User: How does this starting nanobody sit on its target, a DUF493 domain-containing protein from the Bacteroidota/Chlorobiota group?

Nanobody: EVQLLESGGGEVQPGGSLRLSCAASGFIFVSNSMSWYRQAPGKQREWVSTINGIGRTKYAESVKGRFTISRDNAKNTLYLQMSSLRAEDTAVYYCAKILDDVEEIVEDFSGFYYWGQGTLVTVKP

Target: MNNIKSFKNTLDQEYNFPCEYSFKFIVKNDFKEDVISLLPKAKKNIKISKKGKYVSITLSSIMKNADEIVYIYDEAAKINSIISL

Structure prediction before any mutation:
């Protein structure tokens, strides 16, 4: 709980909301769609590893405030195979 | 320029404790998940633990209950508190941040991350 308050305070110092924010994740390819579903309308940059085992996913969207960002990170943490969560 | 500087490694006896630190600069720390990896001699680099900006953590099974990852977003510093150390924990420990722009992604993880220089942890048998 203190980490979330510290996160929001620091984020408010670093960003002027509303603004574009980019989430970066690395997952096994099987979980690509679970990550994309976190922000279905976001701008997506997806790169697949050479042998197809992993994907790097960048989701970019306008975020209204730090609370929206906290929500996305909290939901992302529930995805079992996120390596770089 | 992204910089990751690990410290806190050293020699300990089995059952001992160490705290590793990673000073980060050149990027917005709070908006990046941070990870620890380790590499024992002759082995592939292996994932140890990850923490996101809001403090949610994941651990490799081999370190659960013994290691604690944490971060200080105000100091741009990542930590790894290691307890109940075993000979198998001997390795160079690396701080890692996901790359902002990746030209080539390879399965050995080296293409996904900026890496620090590493700090050596030796657990004497």
């Amino acid at each position: 709980m203190n980490n979330i308050k510290s996160f929001k305070n620091t984020l408010d110092q670093e960003y002027n909301f509303p603004c574009e924010y980019s989430f970066k994740f690395i997952v096994k390819n099987d979980f690509k769609e679970d990550v994309i579903s976190l922000l279905p309308k976001a701008k997506k940059n997806i790169k697949i590893s050479k042998k197809g085992k992993y994907v790097s996913i960048t989701l970019s969207s306008i975020m209204k405030n730090a609370d929206e960002i906290v929500y996305i990170y909290d939901e992302a943490a529930k995805i079992n195979s996120i390596i770089s969560l | 320029e992204v910089q990751l500087l690990e410290s806190g490694g050293g020699e300990v006896q089995p059952g001992g404790s160490l705290r590793l630190s990673c000073a980060a600069s050149g990027f917005i720390f709070v908006s990046n998940s941070m990870s620890w990896y380790r590499q024992a001699p002759g082995k592939q680099r292996e994932w140890v633990s990850t923490i996101n900006g809001i403090g949610r953590t994941k651990y490799a099974e081999s370190v659960k209950g013994r290691f604690t990852i944490s971060r200080d977003n105000a100091k741009n510093t990542l930590y790894l508190q290691m307890s109940s150390l075993r000979a198998e924990d001997t390795a160079v420990y690396y701080c890692a941040k996901i790359l902002d722009d990746v030209e080539e992604i390879v399965e050995d993880f080296s293409g996904f991350y900026y890496w620090g220089q590493g700090t050596l942890v030796t657990v004497k048998p």

Model: CDR1 lies against the target helix carrying F7 and T10. CDR2 reaches the helix around target D74 and the tail ending at target L85, while CDR3 covers the strands around target I26 and Y54. All structures and binding effects here are computed, not measured. Numbering is sequential along each chain, and residues are the nanobody's unless marked as the target's.

User: Does V30→S do anything to binding at all?

Model: Yes, it is predicted to weaken it greatly. V30 in CDR1 rests against target F7 and T10, whereas serine yields no reliable bound arrangement. Losing that nonpolar contact may be the cause.

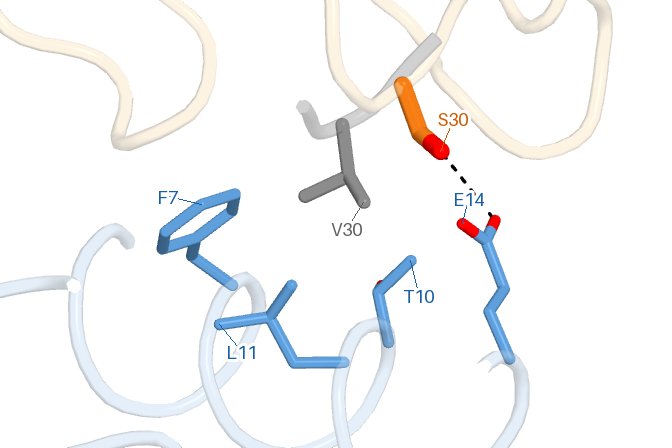
V30→S near target F7 and T10, with the old side chain gray, the new one orange and target residues blue. Only one of the repeated predictions is pictured each time, with dashes for its possible hydrogen bonds; some don't hold up in repeat predictions, and the text doesn't count them.

User: Does I98→L + L99→F make the binder less effective?

Model: Yes, it is modelled as less effective. In CDR3, I98 touches target K24, I26 and S84, and leucine trades target S84 for F25. Position 99 only grazes target K24 either way. Isoleucine's shape may fit better, but this round doesn't separate the changes.

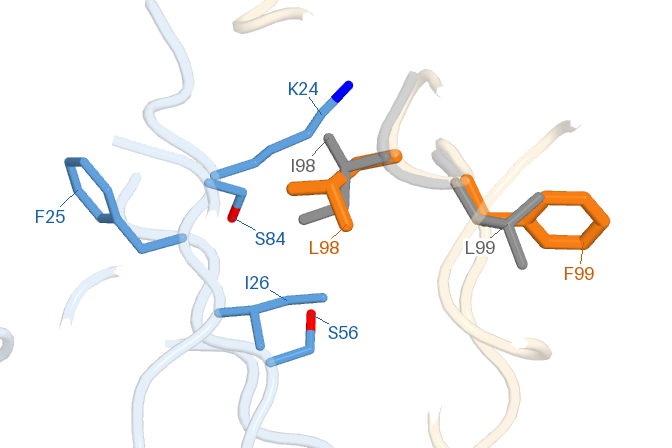
I98→L + L99→F near target K24, F25, I26 and S84.

User: Would S33→K hurt how the binder sticks?

Model: Yes, it's predicted to hurt badly. S33 in CDR1 hydrogen-bonds to the backbone of target S84 and L85. With lysine, no convincing complex forms, probably because a long, charged side chain cannot fit against the tail.

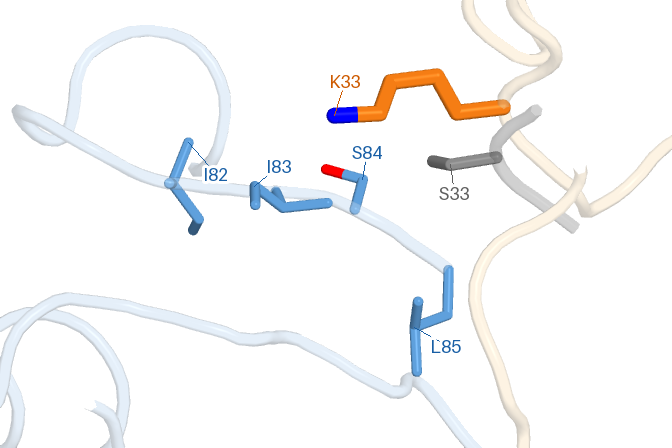
S33→K near target I83, S84 and L85.

User: What's D100→Q likely to do to binding?

Model: Likely nothing. Both residues hydrogen-bond to target K24 through their own backbone, so the side chain's charge seems dispensable. The parent sequence keeps D100.

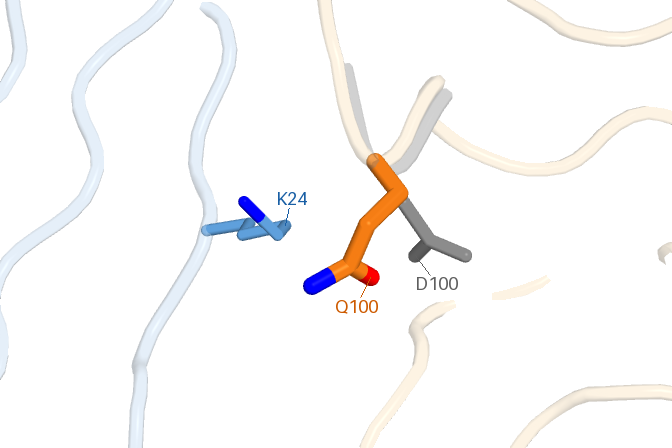
D100→Q beside target K24.

User: How does G53→D affect recognition of the target?

Model: Predicted recognition suffers severely. G53 in CDR2 just brushes target F7, and the aspartate variant cannot be placed reliably. A carboxylate is plausibly unwelcome so near an aromatic ring.

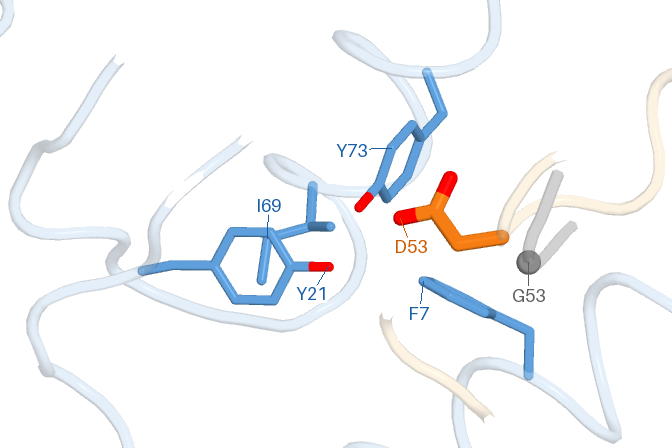
G53→D laid onto the parent sequence's pose, near target F7, Y21 and Y73.

User: Does S31→L do anything to binding?

Model: Yes, it greatly strengthens predicted binding. S31 in CDR1 hydrogen-bonds to target Y15 and touches target Y21. Leucine instead nestles against target F7, T10 and L11, and burying that largely nonpolar helix face apparently outweighs the lost bond. I54 also gains contact with target I4. This variant becomes the parent sequence.

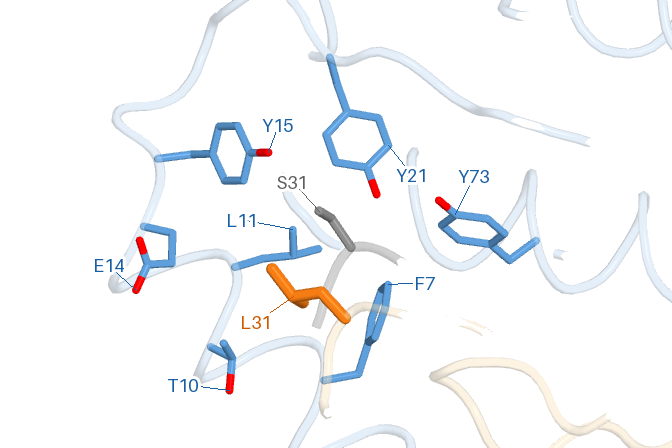
S31→L among target F7, T10, L11, Y15 and Y21.

User: Does V102→R render the binder less effective?

Model: No, it is expected to be about equally effective. Either residue bonds to target K47 through the CDR3 backbone, which may explain the tolerance. V102 stays.

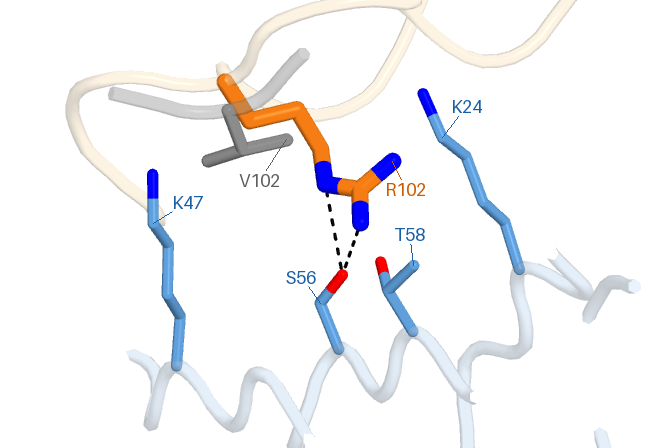
V102→R near target K24 and K47.

User: Would G53→A + R56→K hurt binding?

Model: No, likely no real effect. Alanine's methyl meets target F7, and lysine preserves arginine's salt bridge to target D74 and contact with target A77. A small residue and a positive charge seem sufficient here. Neither change is kept.

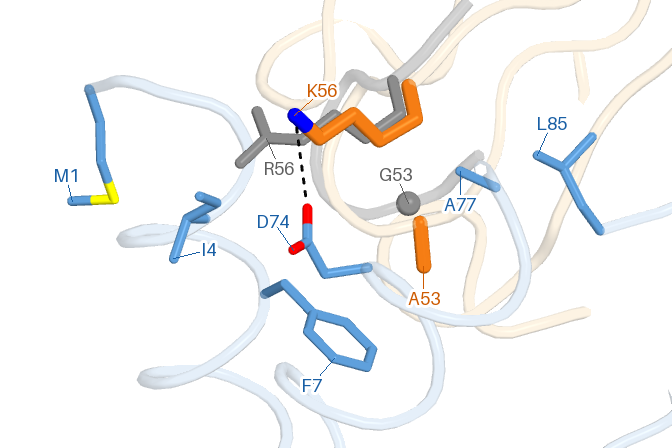
G53→A + R56→K near target F7, D74 and A77.

User: What's L31→V + Y113→V likely to do?

Model: Likely diminish binding sharply. The nanobody shifts, and position 31 leaves target F7, T10 and L11 for target L85. In CDR3, position 113 loses target I26 and finds no steady partner. Both valines may be too short, though the blame can't be divided.

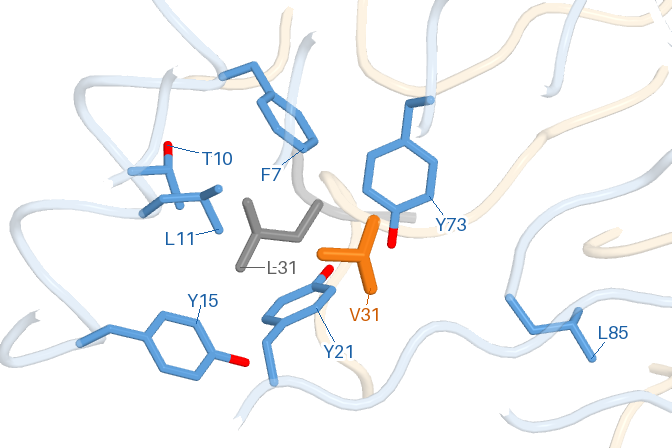
L31→V with target F7, T10, L11 and L85.

User: What effect does I105→E + F109→V have on recognition?

Model: Recognition is predicted to improve. In CDR3, position 105 moves from target S49 to K50, while valine keeps phenylalanine's contact with target Y54. E107 gains a backbone hydrogen bond with target K50, though V102 loses its bond to target K47. Glutamate may suit the nearby lysine, but it forms no salt bridge, and neither change is tested alone. Both enter the parent sequence.

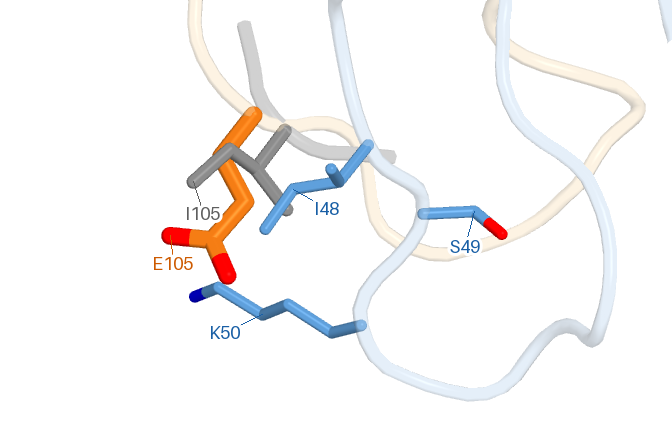
I105→E near target S49 and K50.

User: Does E105→W + V106→R alter binding at all?

Model: Yes, it weakens computed binding. Tryptophan still touches target K50, and arginine keeps valine's backbone bond to that lysine but loses contact with target S49. E107 also loses its backbone bond with target K51. A more positive loop may sit poorly beside these lysines.

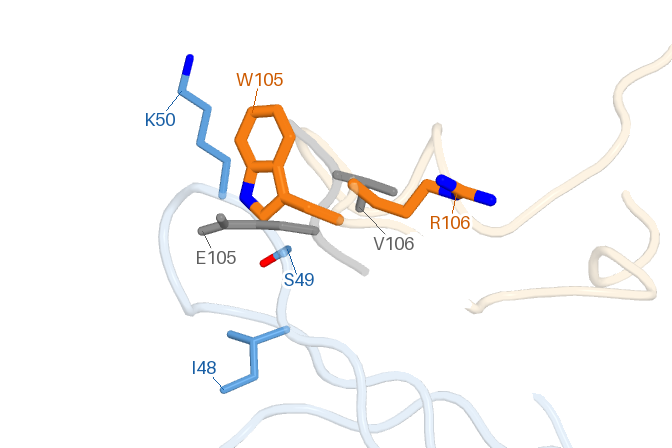
E105→W + V106→R near target S49 and K50.

User: Does I54→V make the binder less effective?

Model: No, it is modelled as about equally effective. I54 in CDR2 touches target I4, F7, V70, Y73 and D74. Valine retains only target F7 and V70, suggesting that those hydrophobic contacts are enough. I54 stays.

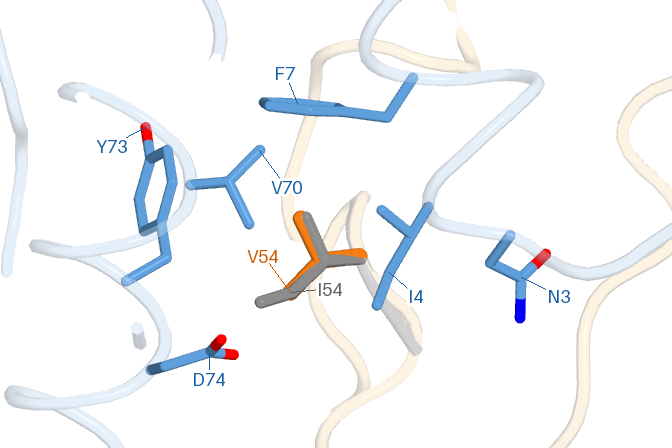
I54→V among target I4, F7, V70 and Y73.

User: Would F112→Y hurt how it sticks?

Model: No, little effect is predicted. F112 in CDR3 lies across the target's strands, touching I26, K47 to S49 and Y54 to S56 there. Tyrosine keeps much of this and hydrogen-bonds to the backbone of target K47, S49 and Y54, perhaps just repaying the cost of burying its hydroxyl. F112 stays.

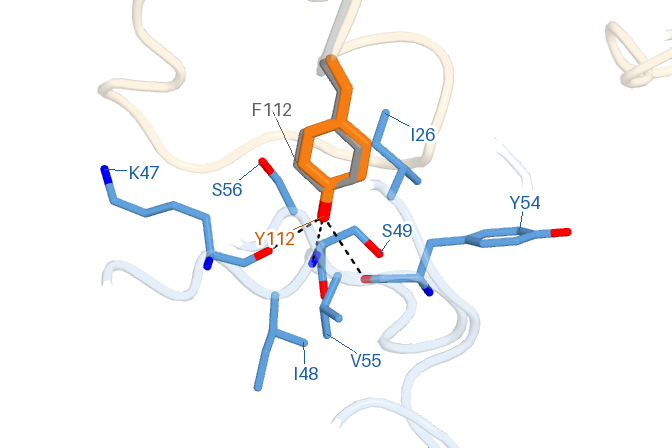
F112→Y among target I26, K47, S49 and Y54.

User: What's G53→Y + I54→N likely to do to binding?

Model: Likely diminish it greatly. Tyrosine gains contact with target F7 and Y73 and a hydrogen bond to target D74, but asparagine abandons isoleucine's hydrophobic patch and only skims target D74. That loss, crowding at 53, or both could be responsible.

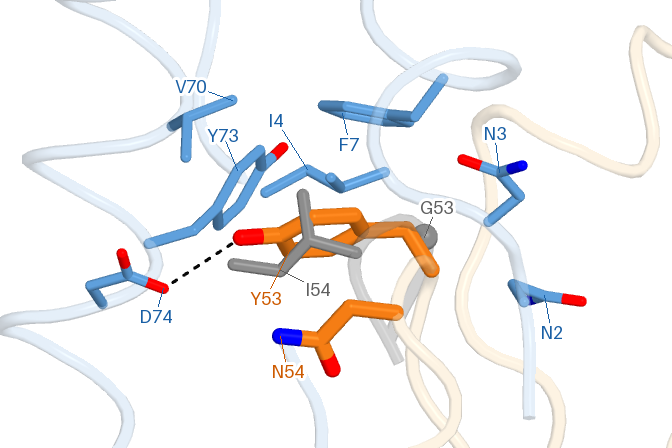
G53→Y + I54→N near target F7, V70, Y73 and D74.

User: How does N52→F bear on recognition?

Model: Modelled recognition suffers. N52 in CDR2 touches target L85 and hydrogen-bonds to its backbone. Phenylalanine keeps the contact and reaches target A77, but cannot make the bond, which seems to matter more.

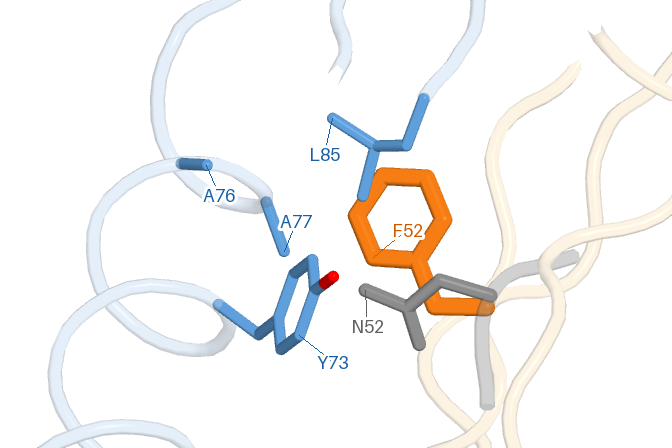
N52→F near target A77 and L85.

User: Does F112→Q do anything to binding?

Model: Yes, it is expected to weaken it greatly. Of the ring's broad footprint, glutamine keeps only target I26. Since tyrosine is tolerated, these strands appear to need a large, flat side chain.

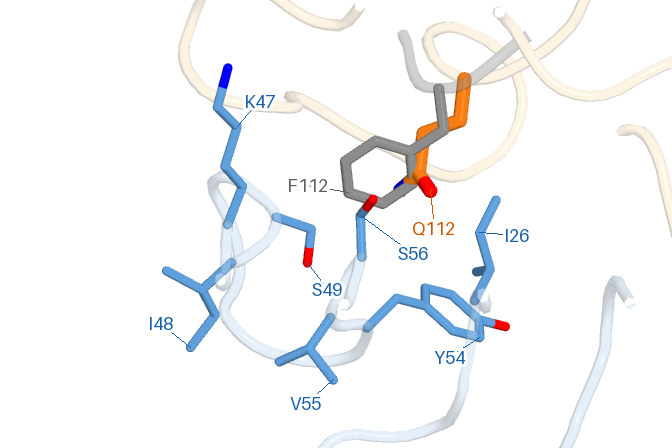
F112→Q among target I26, S49, Y54 and S56.

User: Does L31→Q + I98→L leave the binder less effective?

Model: Yes, less effective in the predictions. Glutamine keeps target T10 and L11 but loses target F7, while L98 retains isoleucine's partners. That points toward position 31, although I98→L also appears in an earlier unfavorable round and may contribute.

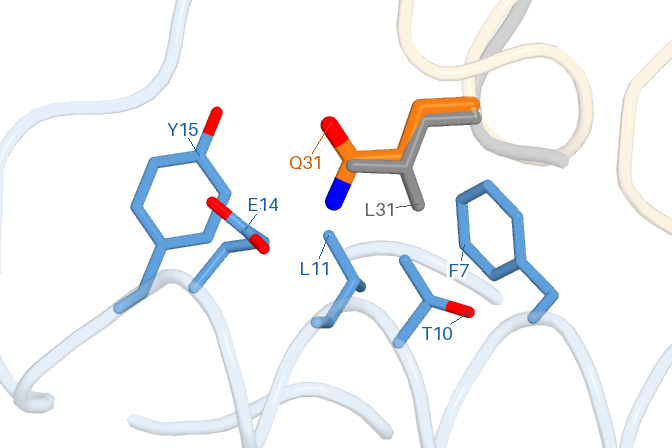
L31→Q near target F7, T10 and L11.

User: Which design ranks highest overall?

Model: The one carrying S31→L + I105→E + F109→V, which has a confidently modelled interface and is predicted to bind far better than the start.

Its sequence: EVQLLESGGGEVQPGGSLRLSCAASGFIFVLNSMSWYRQAPGKQREWVSTINGIGRTKYAESVKGRFTISRDNAKNTLYLQMSSLRAEDTAVYYCAKILDDVEEEVEDVSGFYYWGQGTLVTVKP

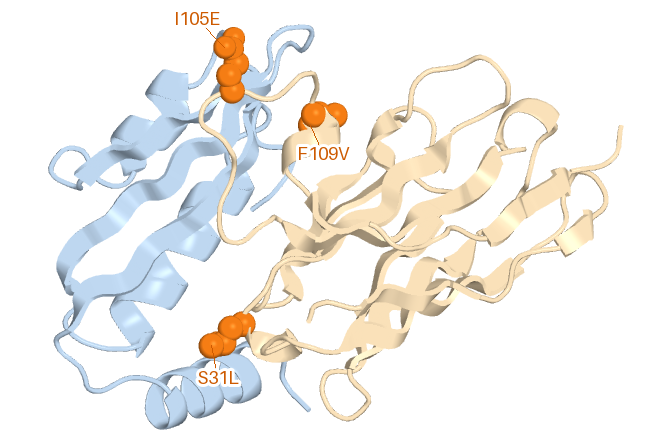
The whole final complex, with the target pale blue, the binder pale orange and side chains that differ from the start as orange spheres.

User: What does this target want from a binder?

Model: The predictions favor hydrophobic anchors: leucine at 31 against target F7, T10 and L11, isoleucine or valine at 54 against target F7 and V70, and an aromatic ring at 112 across the strands. They also favor keeping V30, and small polar S33 and N52 for hydrogen bonds to the target's tail. Arginine or lysine at 56 pairs with target D74, and E105 with V109 is preferred near target K50 and Y54. Positions 100 and 102 tolerate the changes tried, probably because their backbones can make the contact.

The predictions disfavor lysine at 33, aspartate at 53, phenylalanine at 52 and glutamine at 112. Less certainly, since the changes come in pairs, they argue against bulk at 53, polar residues at 54, leucine at 98, valine at 31 or 113, and added positive charge near target K50.